# Nanobody design review: DUF4442 domain-containing protein

The target was a DUF4442 domain-containing protein from Gammaproteobacteria.

Target sequence: MLETLAPYYCEVSIKKHAAVLNHLDTIHAIAICNLAELAAGTMTDASVPKTHSWILKGMQVEYLKKATTDLRAIATPTKLNIEWHEIAEYQVNVEVLDMAQETVCRALITMWVSPKKKKINKRA

Starting nanobody, numbered sequentially along the chain: QLQLVESGGGLVQAGGSMRLSCAASGTIIDYLMGWHRQAPGKQRELVAKIVKSYTDYDDSVKGRFTISRDNTKNTVYLQMNSLKVEDTAVYYCAAAPMSTNGETYWGQGTQVTVSS

Here is the predicted structure of the unmutated complex.
């Protein structure tokens, strides 16, 4: 569920339900990872101008505690000084929080952002 | 155009505390506000950020630094405790707009020097 979206901030949530649970009644690590990727990708899509495209290059994930409640993921950039005129690596921090506001997962997601092909970038 | 002016830097002994202030010339509520630092020979790095009610920190400063803001005074603060020599840097306040292709505004920086 998308909760908040702005160019440099995205918050998404997931409810604890059977389709995302493991046999220990906690949210699957894969579902947590998908939530983090959703937050980062949605923020990146809102931040990147229409003259540029992006692809996910990689993700580093640290699982810190069991996910026993509904979760929310908050994506913010690692740098505030983004210049989109050239090819750039764009890194996004994602904190995945439980209902007690404790971090259950931390992710660093790297995007490659580049200009679209010149026929799209050329004048009229 | 948003102007940012940092203050509060100076010389401090290791283990000490310091509070930086960033006064903005206008409303900051719709910006992602951040503190960056740049040590000699290094790239500028984001150490703390605040947007809406969310704060986050670089791992090197977690538990020691606290970012806050006062939207009625258009001011952002960085409380720095348990300072280390490796915290020595020029500290910059930054405001990133909540719109695509908006310009990030920077202050001129304030020097923080931590002596052993």
């Amino acid at each position: 569920m998308l909760e908040t979206l702005a160019p440099y901030y995205c918050e998404v949530s997931i409810k604890k339900h059977a389709a995302v649970l493991n046999h220990l009644d906690t949210i699957h690590a894969i579902a947590i990872c998908n939530l983090a990727e959703l937050a980062a990708g949605t923020m990146t899509d809102a931040s990147v101008p229409k003259t540029h495209s992006w692809i996910l290059k990689g993700m580093q994930v640290e699982y810190l505690k069991k996910a026993t409640t509904d979760l929310r993921a908050i994506a913010t950039p690692t740098k505030l000084n983004i210049e989109w005129h050239e090819i750039a690596e764009y890194q996004v921090n994602v904190e995945v929080l439980d209902m007690a506001q404790e971090t259950v997962c931390r992710a660093l997601i790297t995007m490659w952002v580049s200009p679209k092909k010149k026929k799209i970038n050329k004048r009229a | 155009q948003l102007q940012l002016v940092e203050s509060g830097g100076g010389l401090v002994q290791a283990g000490g505390s310091m509070r930086l202030s960033c006064a903005a010339s206008g409303t900051i509520i719709d910006y992602l506000m951040g503190w960056h630092r740049q040590a000699p020979g290094k790239q500028r790095e984001l150490v703390a950020k605040i947007v809406k009610s969310y704060t986050d920190y670089d791992d090197s400063v977690k538990g020691r630094f606290t970012i806050s803001r006062d939207n009625t005074k258009n001011t952002v603060y960085l409380q720095m405790n348990s300072l280390k020599v490796e915290d020595t840097a020029v500290y910059y306040c930054a405001a990133a707009p909540m719109s695509t292709n908006g310009e990030t505004y920077w202050g001129q920086g304030t020097q923080v020097t931590v002596s052993s």

All structures and outcomes here were computed predictions, not laboratory measurements.

## Round 1: N101G

The CDR3 substitution N101G left predicted binding essentially unchanged, so the starting design remained the reference. Neither asparagine nor glycine held a steady target contact. Elsewhere, binder D56 gained a hydrogen bond to target N93, without evident benefit.

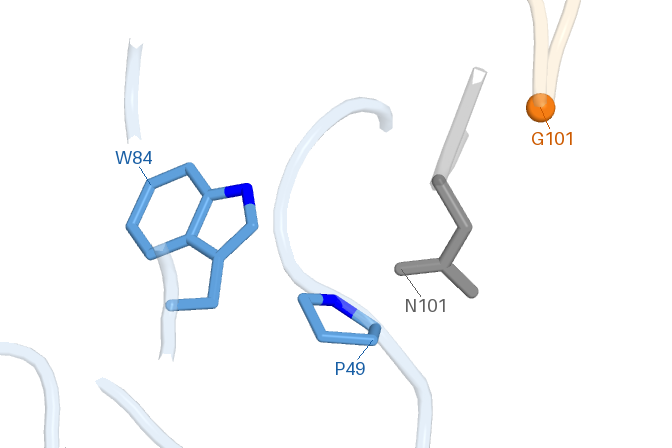
N101G near target P49 and W84, with the old side chain gray, the new one orange and target residues blue. Each close-up shows one of several predicted models, with close polar atoms joined by dashes; the text goes by what most predictions agree on, which may be fewer bonds.

## Round 2: S99F

S99F, in CDR3, came out behind in the prediction and was dropped. Serine had only grazed target P7, and the variant could not be placed reliably on the target. The aromatic ring may have been too bulky there.

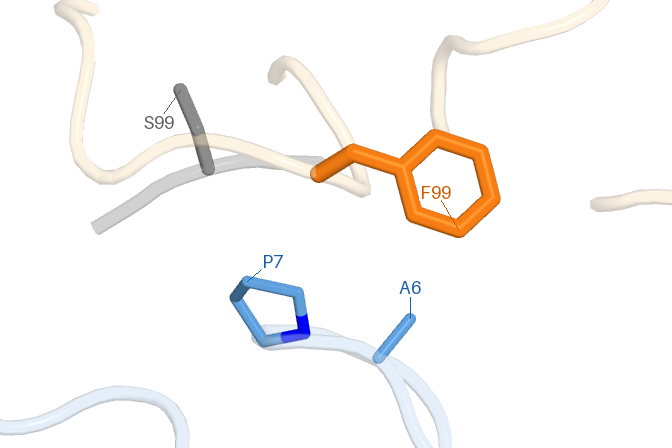
S99F laid onto the reference pose, near target A6 and P7.

## Round 3: V51N and P97W

Together, V51N in CDR2 and P97W in CDR3 reduced predicted binding, and neither was kept. The valine had rested against target Y9, while the proline had brushed target Y8. The variant's placement was uncertain. Lost hydrophobic packing, added bulk or a reshaped loop could each have been responsible.

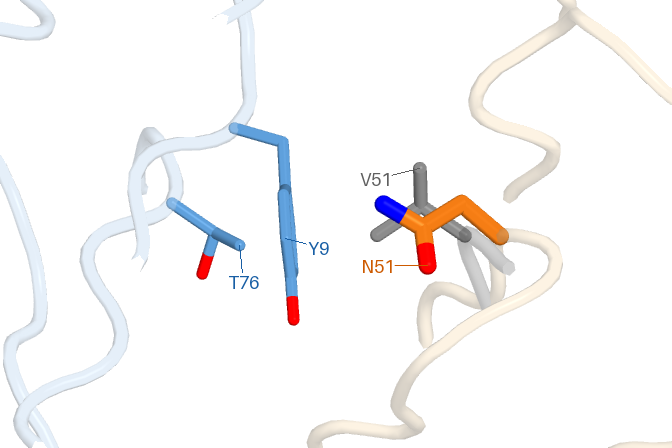
V51N laid onto the reference pose, near target Y9 and T76.

## Round 4: Y54A and M98I

With Y54A in CDR2 and M98I in CDR3, the modelled interaction got weaker, and the reference stood. The tyrosine had covered target Y9, I74, T76 and E95, and the methionine had met target A6. No dependable pose emerged. Losing the broad ring was a plausible cause, but the pairing left this unresolved.

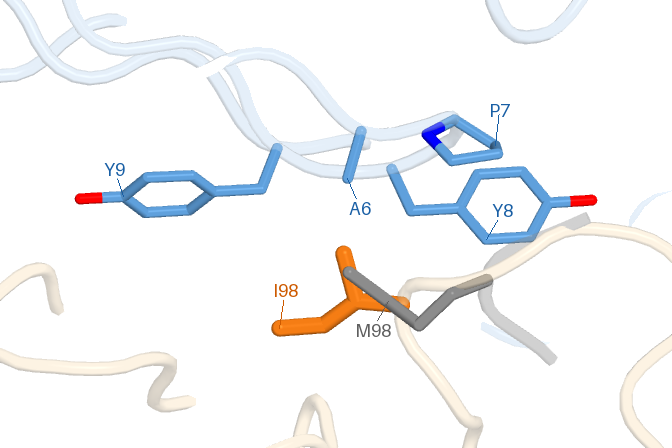
M98I beside target A6, P7, Y8 and Y9.

## Round 5: Y54I and A96L

Y54I in CDR2 and A96L in CDR3 greatly improved predicted binding, and this variant became the reference. Isoleucine retained only target I74 from the tyrosine's partners. Leucine, like alanine before it, lay against target Y8 and L80, possibly filling that hydrophobic patch more fully. Binder K49 shifted its packing from target T76 to L80, and binder D56 gained a hydrogen bond to target N93. This round alone could credit neither substitution.

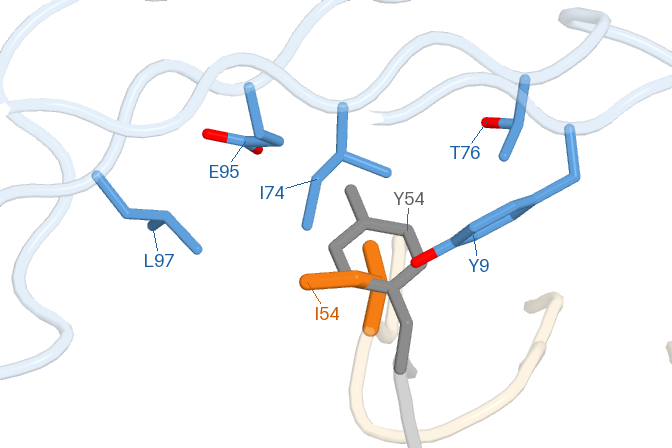
Y54I beside target Y9, I74, T76 and E95.

## Round 6: T100P

T100P, in CDR3, came out level in the prediction and was not adopted. Threonine had skimmed target P7, A46 and P49, whereas proline skimmed only P7. Binder G102 and T104 gained hydrogen bonds to target Y8 and I82 respectively, while binder L96 lost target L80. These shifts may have offset each other.

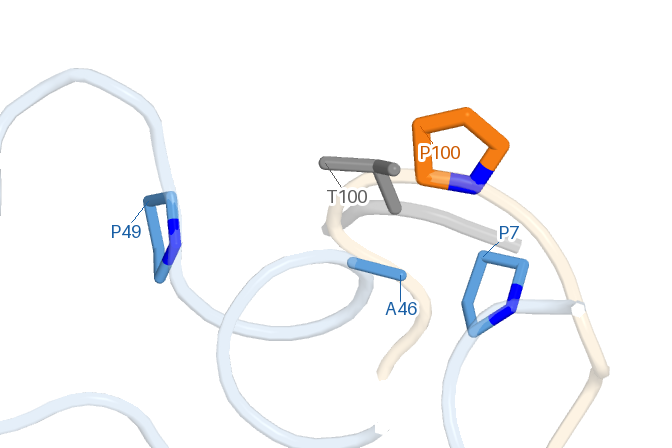
T100P near target P7, A46 and P49.

## Round 7: L96G

L96G made the modelled interaction much weaker, so leucine stayed. Glycine removed the CDR3 side chain that had pressed against target Y8 and L80, and the nanobody no longer had a convincing placement. This suggested a need for hydrophobic bulk here, although added backbone flexibility could also have contributed.

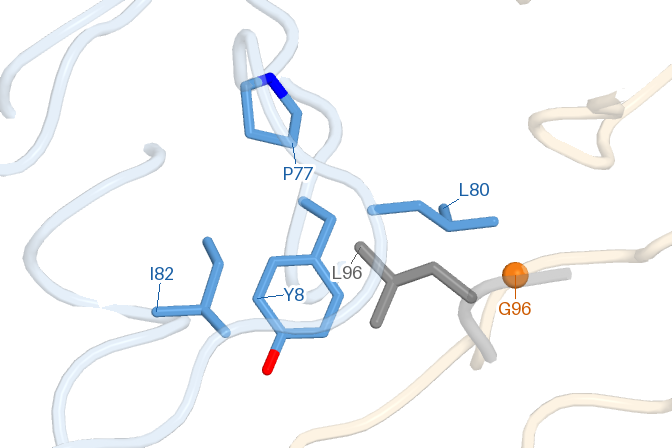
L96G among target Y8, P77, L80 and I82.

## Round 8: M98I

On its own, M98I left predicted binding about the same and was not carried forward. Methionine had contacted target A6 and Y9. Isoleucine met target Y8 and Y9 and formed a backbone-to-backbone hydrogen bond with Y8. Binder N101 picked up target P7, while binder L32 lost target Y8. This tolerance pointed to Y54A as the liability in round 4, though the background differed.

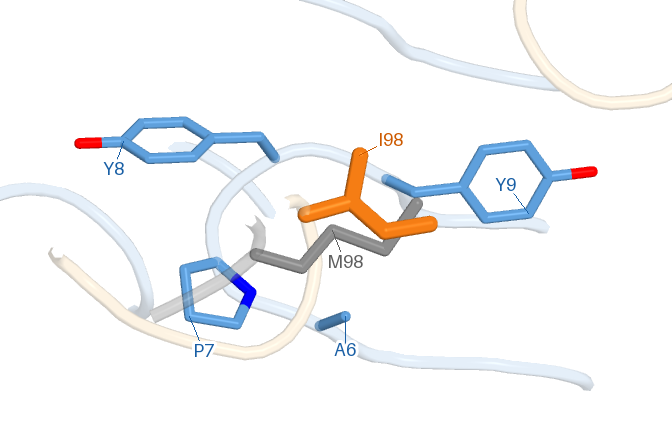
M98I alongside target A6, P7, Y8 and Y9.

## Round 9: L32Q and K52E

The pair L32Q in CDR1 and K52E in CDR2 fell far behind in the prediction and was discarded. Leucine had nestled among target Y8, T76, P77 and L80, and lysine had leaned on target Y9. The variant found no reliable pose. Polarity in a largely hydrophobic patch, the charge reversal, or both could have caused the loss.

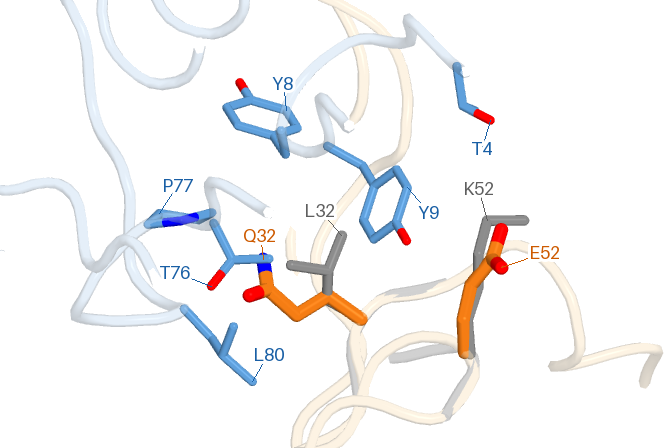
L32Q and K52E laid onto the reference pose, near target T4, Y8, Y9, T76, P77 and L80.

## Round 10: N101G

N101G, made on the current reference, improved predicted binding and was kept. Asparagine had hardly reached target P49, whereas glycine formed a backbone-to-backbone hydrogen bond with target S47. Binder T100 also bonded to the backbone of target A46, and the binder G102 backbone to target Y8 and W84. Binder L32, L96 and M98 lost packing against target T76, L80 and A6 respectively.

Glycine's flexibility probably let CDR3 settle against the target. Its neutral result in round 1 suggested that the benefit depended on the intervening substitutions.

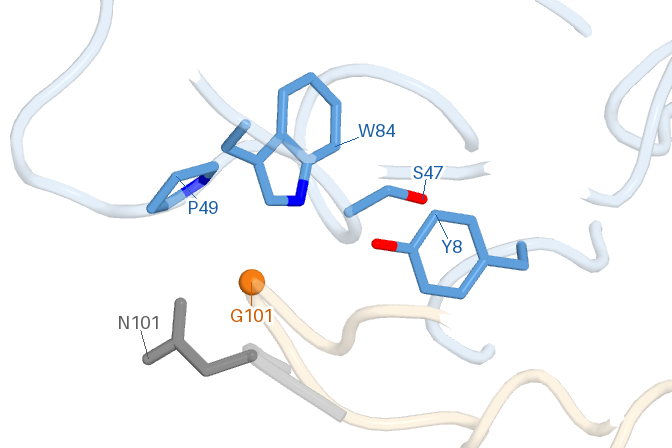
N101G near target Y8, S47, P49 and W84.

## Round 11: I54Y

Restoring the CDR2 tyrosine with I54Y strengthened the modelled interaction and gave a new reference. Isoleucine had reached only target I74, while tyrosine spanned target I74, T76 and E95. Its flat ring apparently suited this strand surface better. Binder L32 regained target T76, and framework H36 hydrogen-bonded to the backbone of target L80. In hindsight, A96L had probably driven the gain in round 5.

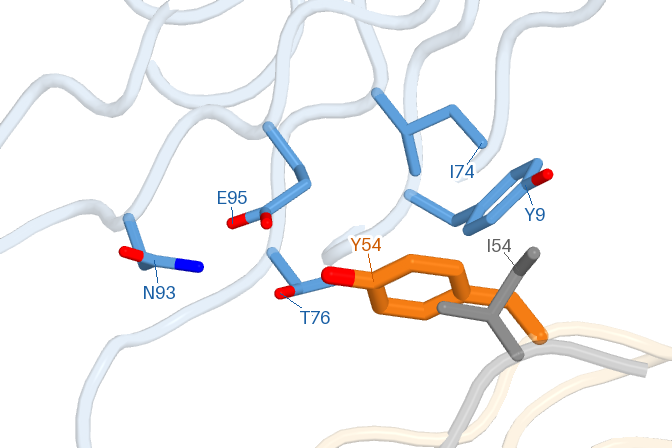
I54Y beside target Y9, I74, T76, N93 and E95.

## Round 12: G34F

After G34F in CDR1, predicted binding was sharply reduced, and glycine was retained. Phenylalanine packed against target L80, which glycine had scarcely touched. However, binder L32 lost target T76 and L80, and binder H36 lost its hydrogen bond to L80, suggesting that the ring crowded its neighbours. Gains elsewhere, including a salt bridge from binder D59 to target R106, did not compensate.

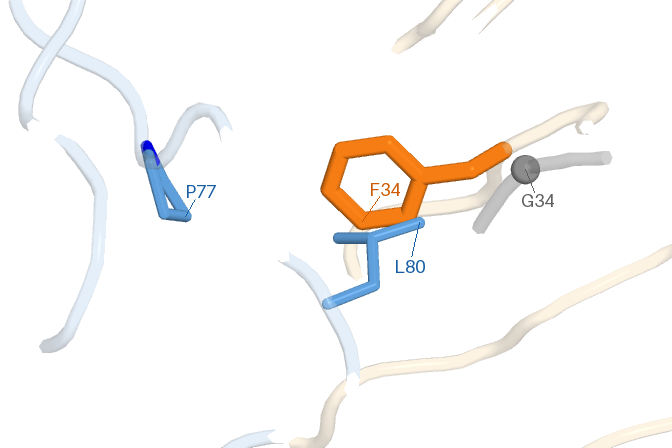
G34F beside target P77 and L80.

## Round 13: K49S

K49S, in CDR2, weakened the modelled interaction and was set aside. Lysine had hydrogen-bonded to target T76 and the P77 backbone while lying against L80. Serine, presumably too short to do the same, kept only a glancing contact with L80. Binder L32 also lost target T76, and binder D56 lost its bond to target N93.

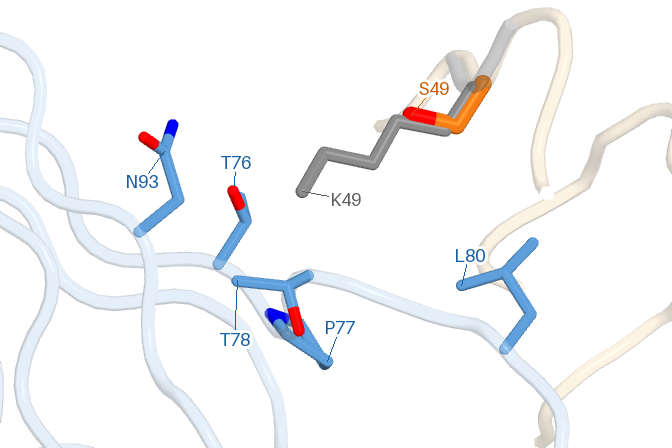
K49S near target T76, P77, L80 and N93.

## Round 14: T100Q

Predicted binding was effectively unchanged by T100Q, so the reference held. Glutamine traded threonine's hydrogen bond to the target A46 backbone for a bond to the V48 backbone, and rested on target K50. The exchange appeared to be roughly even.

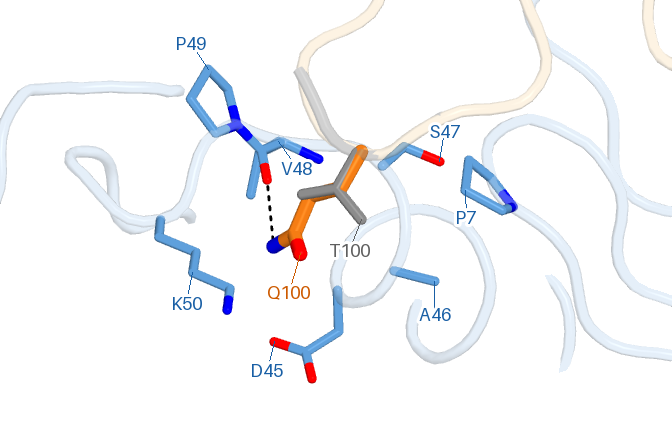
T100Q near target A46, V48 and K50.

## Round 15: L32P

L32P came out far behind in the prediction and was rejected. The nanobody adopted a different pose, with leucine's packing on target Y8, T76, P77 and L80 replaced by a faint contact with target A6. Proline probably both removed a hydrophobic anchor and distorted CDR1. The loss in round 9 was consistent with such an anchor.

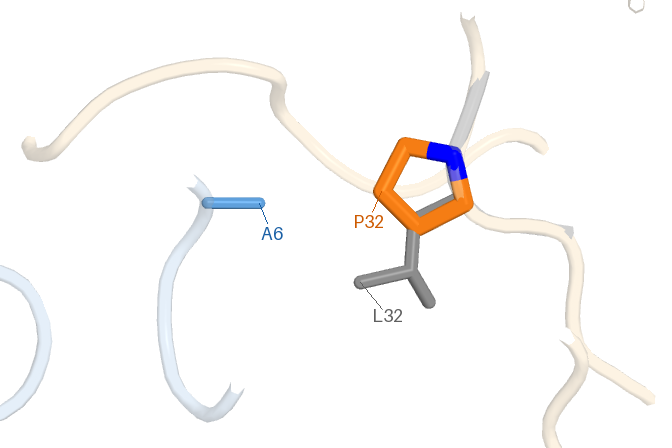
L32P near target A6, with the earlier binder laid onto the new pose.

## Round 16: L96V

L96V tied with the reference in the prediction, and leucine was kept. Both side chains packed against target Y8 and I82. Binder K52 gained target T4, while binder L32 lost target T76. A smaller branched hydrophobic residue seemed sufficient at this CDR3 position.

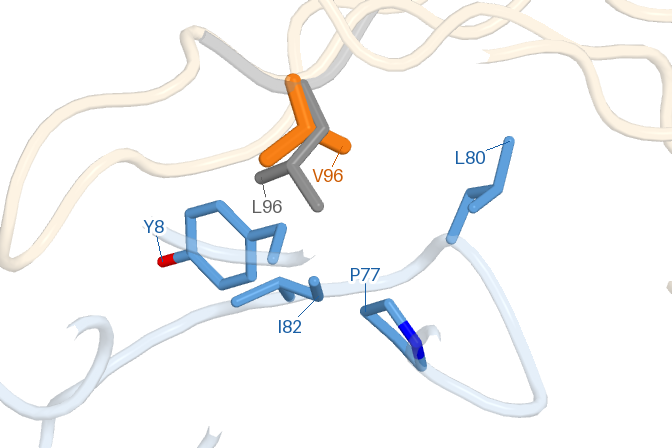
L96V among target Y8, P77, L80 and I82.

## Round 17: T100V

With T100V, the modelled interaction stayed about as strong, and threonine remained. Valine gave up the hydrogen bond to the target A46 backbone and only brushed target P7 and A46 through P49. Binder Y54 gained a hydrogen bond to target E95. The threonine's bond therefore looked dispensable or easily offset.

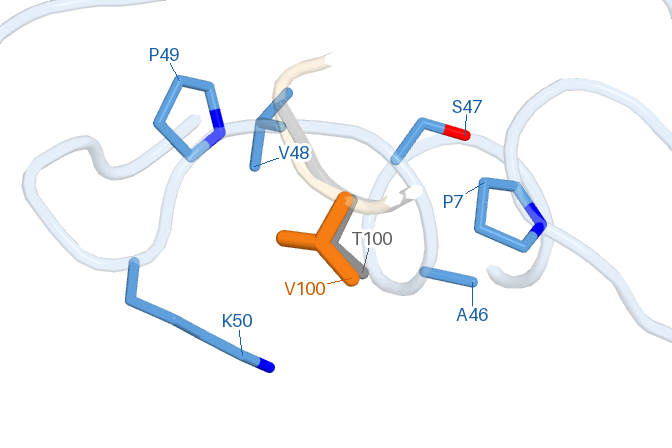
T100V near target P7, A46, S47, V48 and P49.

## The final design and what the predictions favored

The best design came from round 11 and finished far ahead of the start in predicted binding, with a confidently modelled interface. It carried A96L and N101G, with Y54 restored.

Final sequence: QLQLVESGGGLVQAGGSMRLSCAASGTIIDYLMGWHRQAPGKQRELVAKIVKSYTDYDDSVKGRFTISRDNTKNTVYLQMNSLKVEDTAVYYCAALPMSTGGETYWGQGTQVTVSS

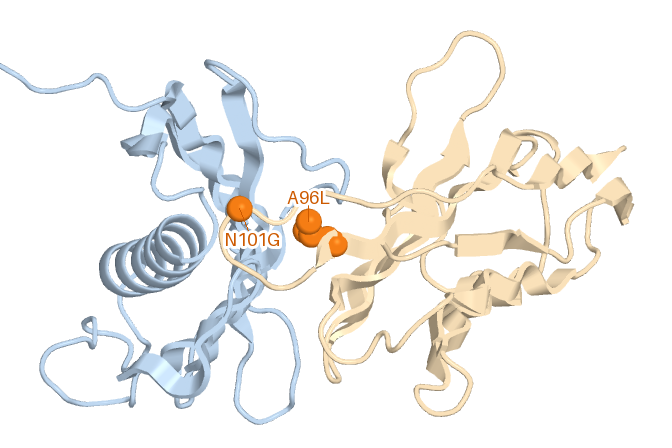
The final complex, with the target pale blue, the binder pale orange and the changes A96L and N101G marked by orange spheres.

The predictions favored a binder that covered target Y8, L80 and I82 with aliphatic side chains: leucine at binder position 32, and leucine or valine at 96. Along the target strands, they preferred a long hydrogen-bond donor, lysine, at binder position 49 and a broad aromatic, tyrosine, at 54.

With binder L96 present, they also favored glycine at 101, which accompanied backbone hydrogen bonds from CDR3 to target Y8, S47 and W84. Binder position 98 accepted methionine or isoleucine, and 100 accepted threonine, proline, glutamine or valine.

The binder changes to avoid, by these predictions, were proline at 32, a bulky ring at 34 or 99, a short side chain at 49 and glycine at 96. The pairs V51N with P97W, Y54A with M98I, and L32Q with K52E were also disfavored.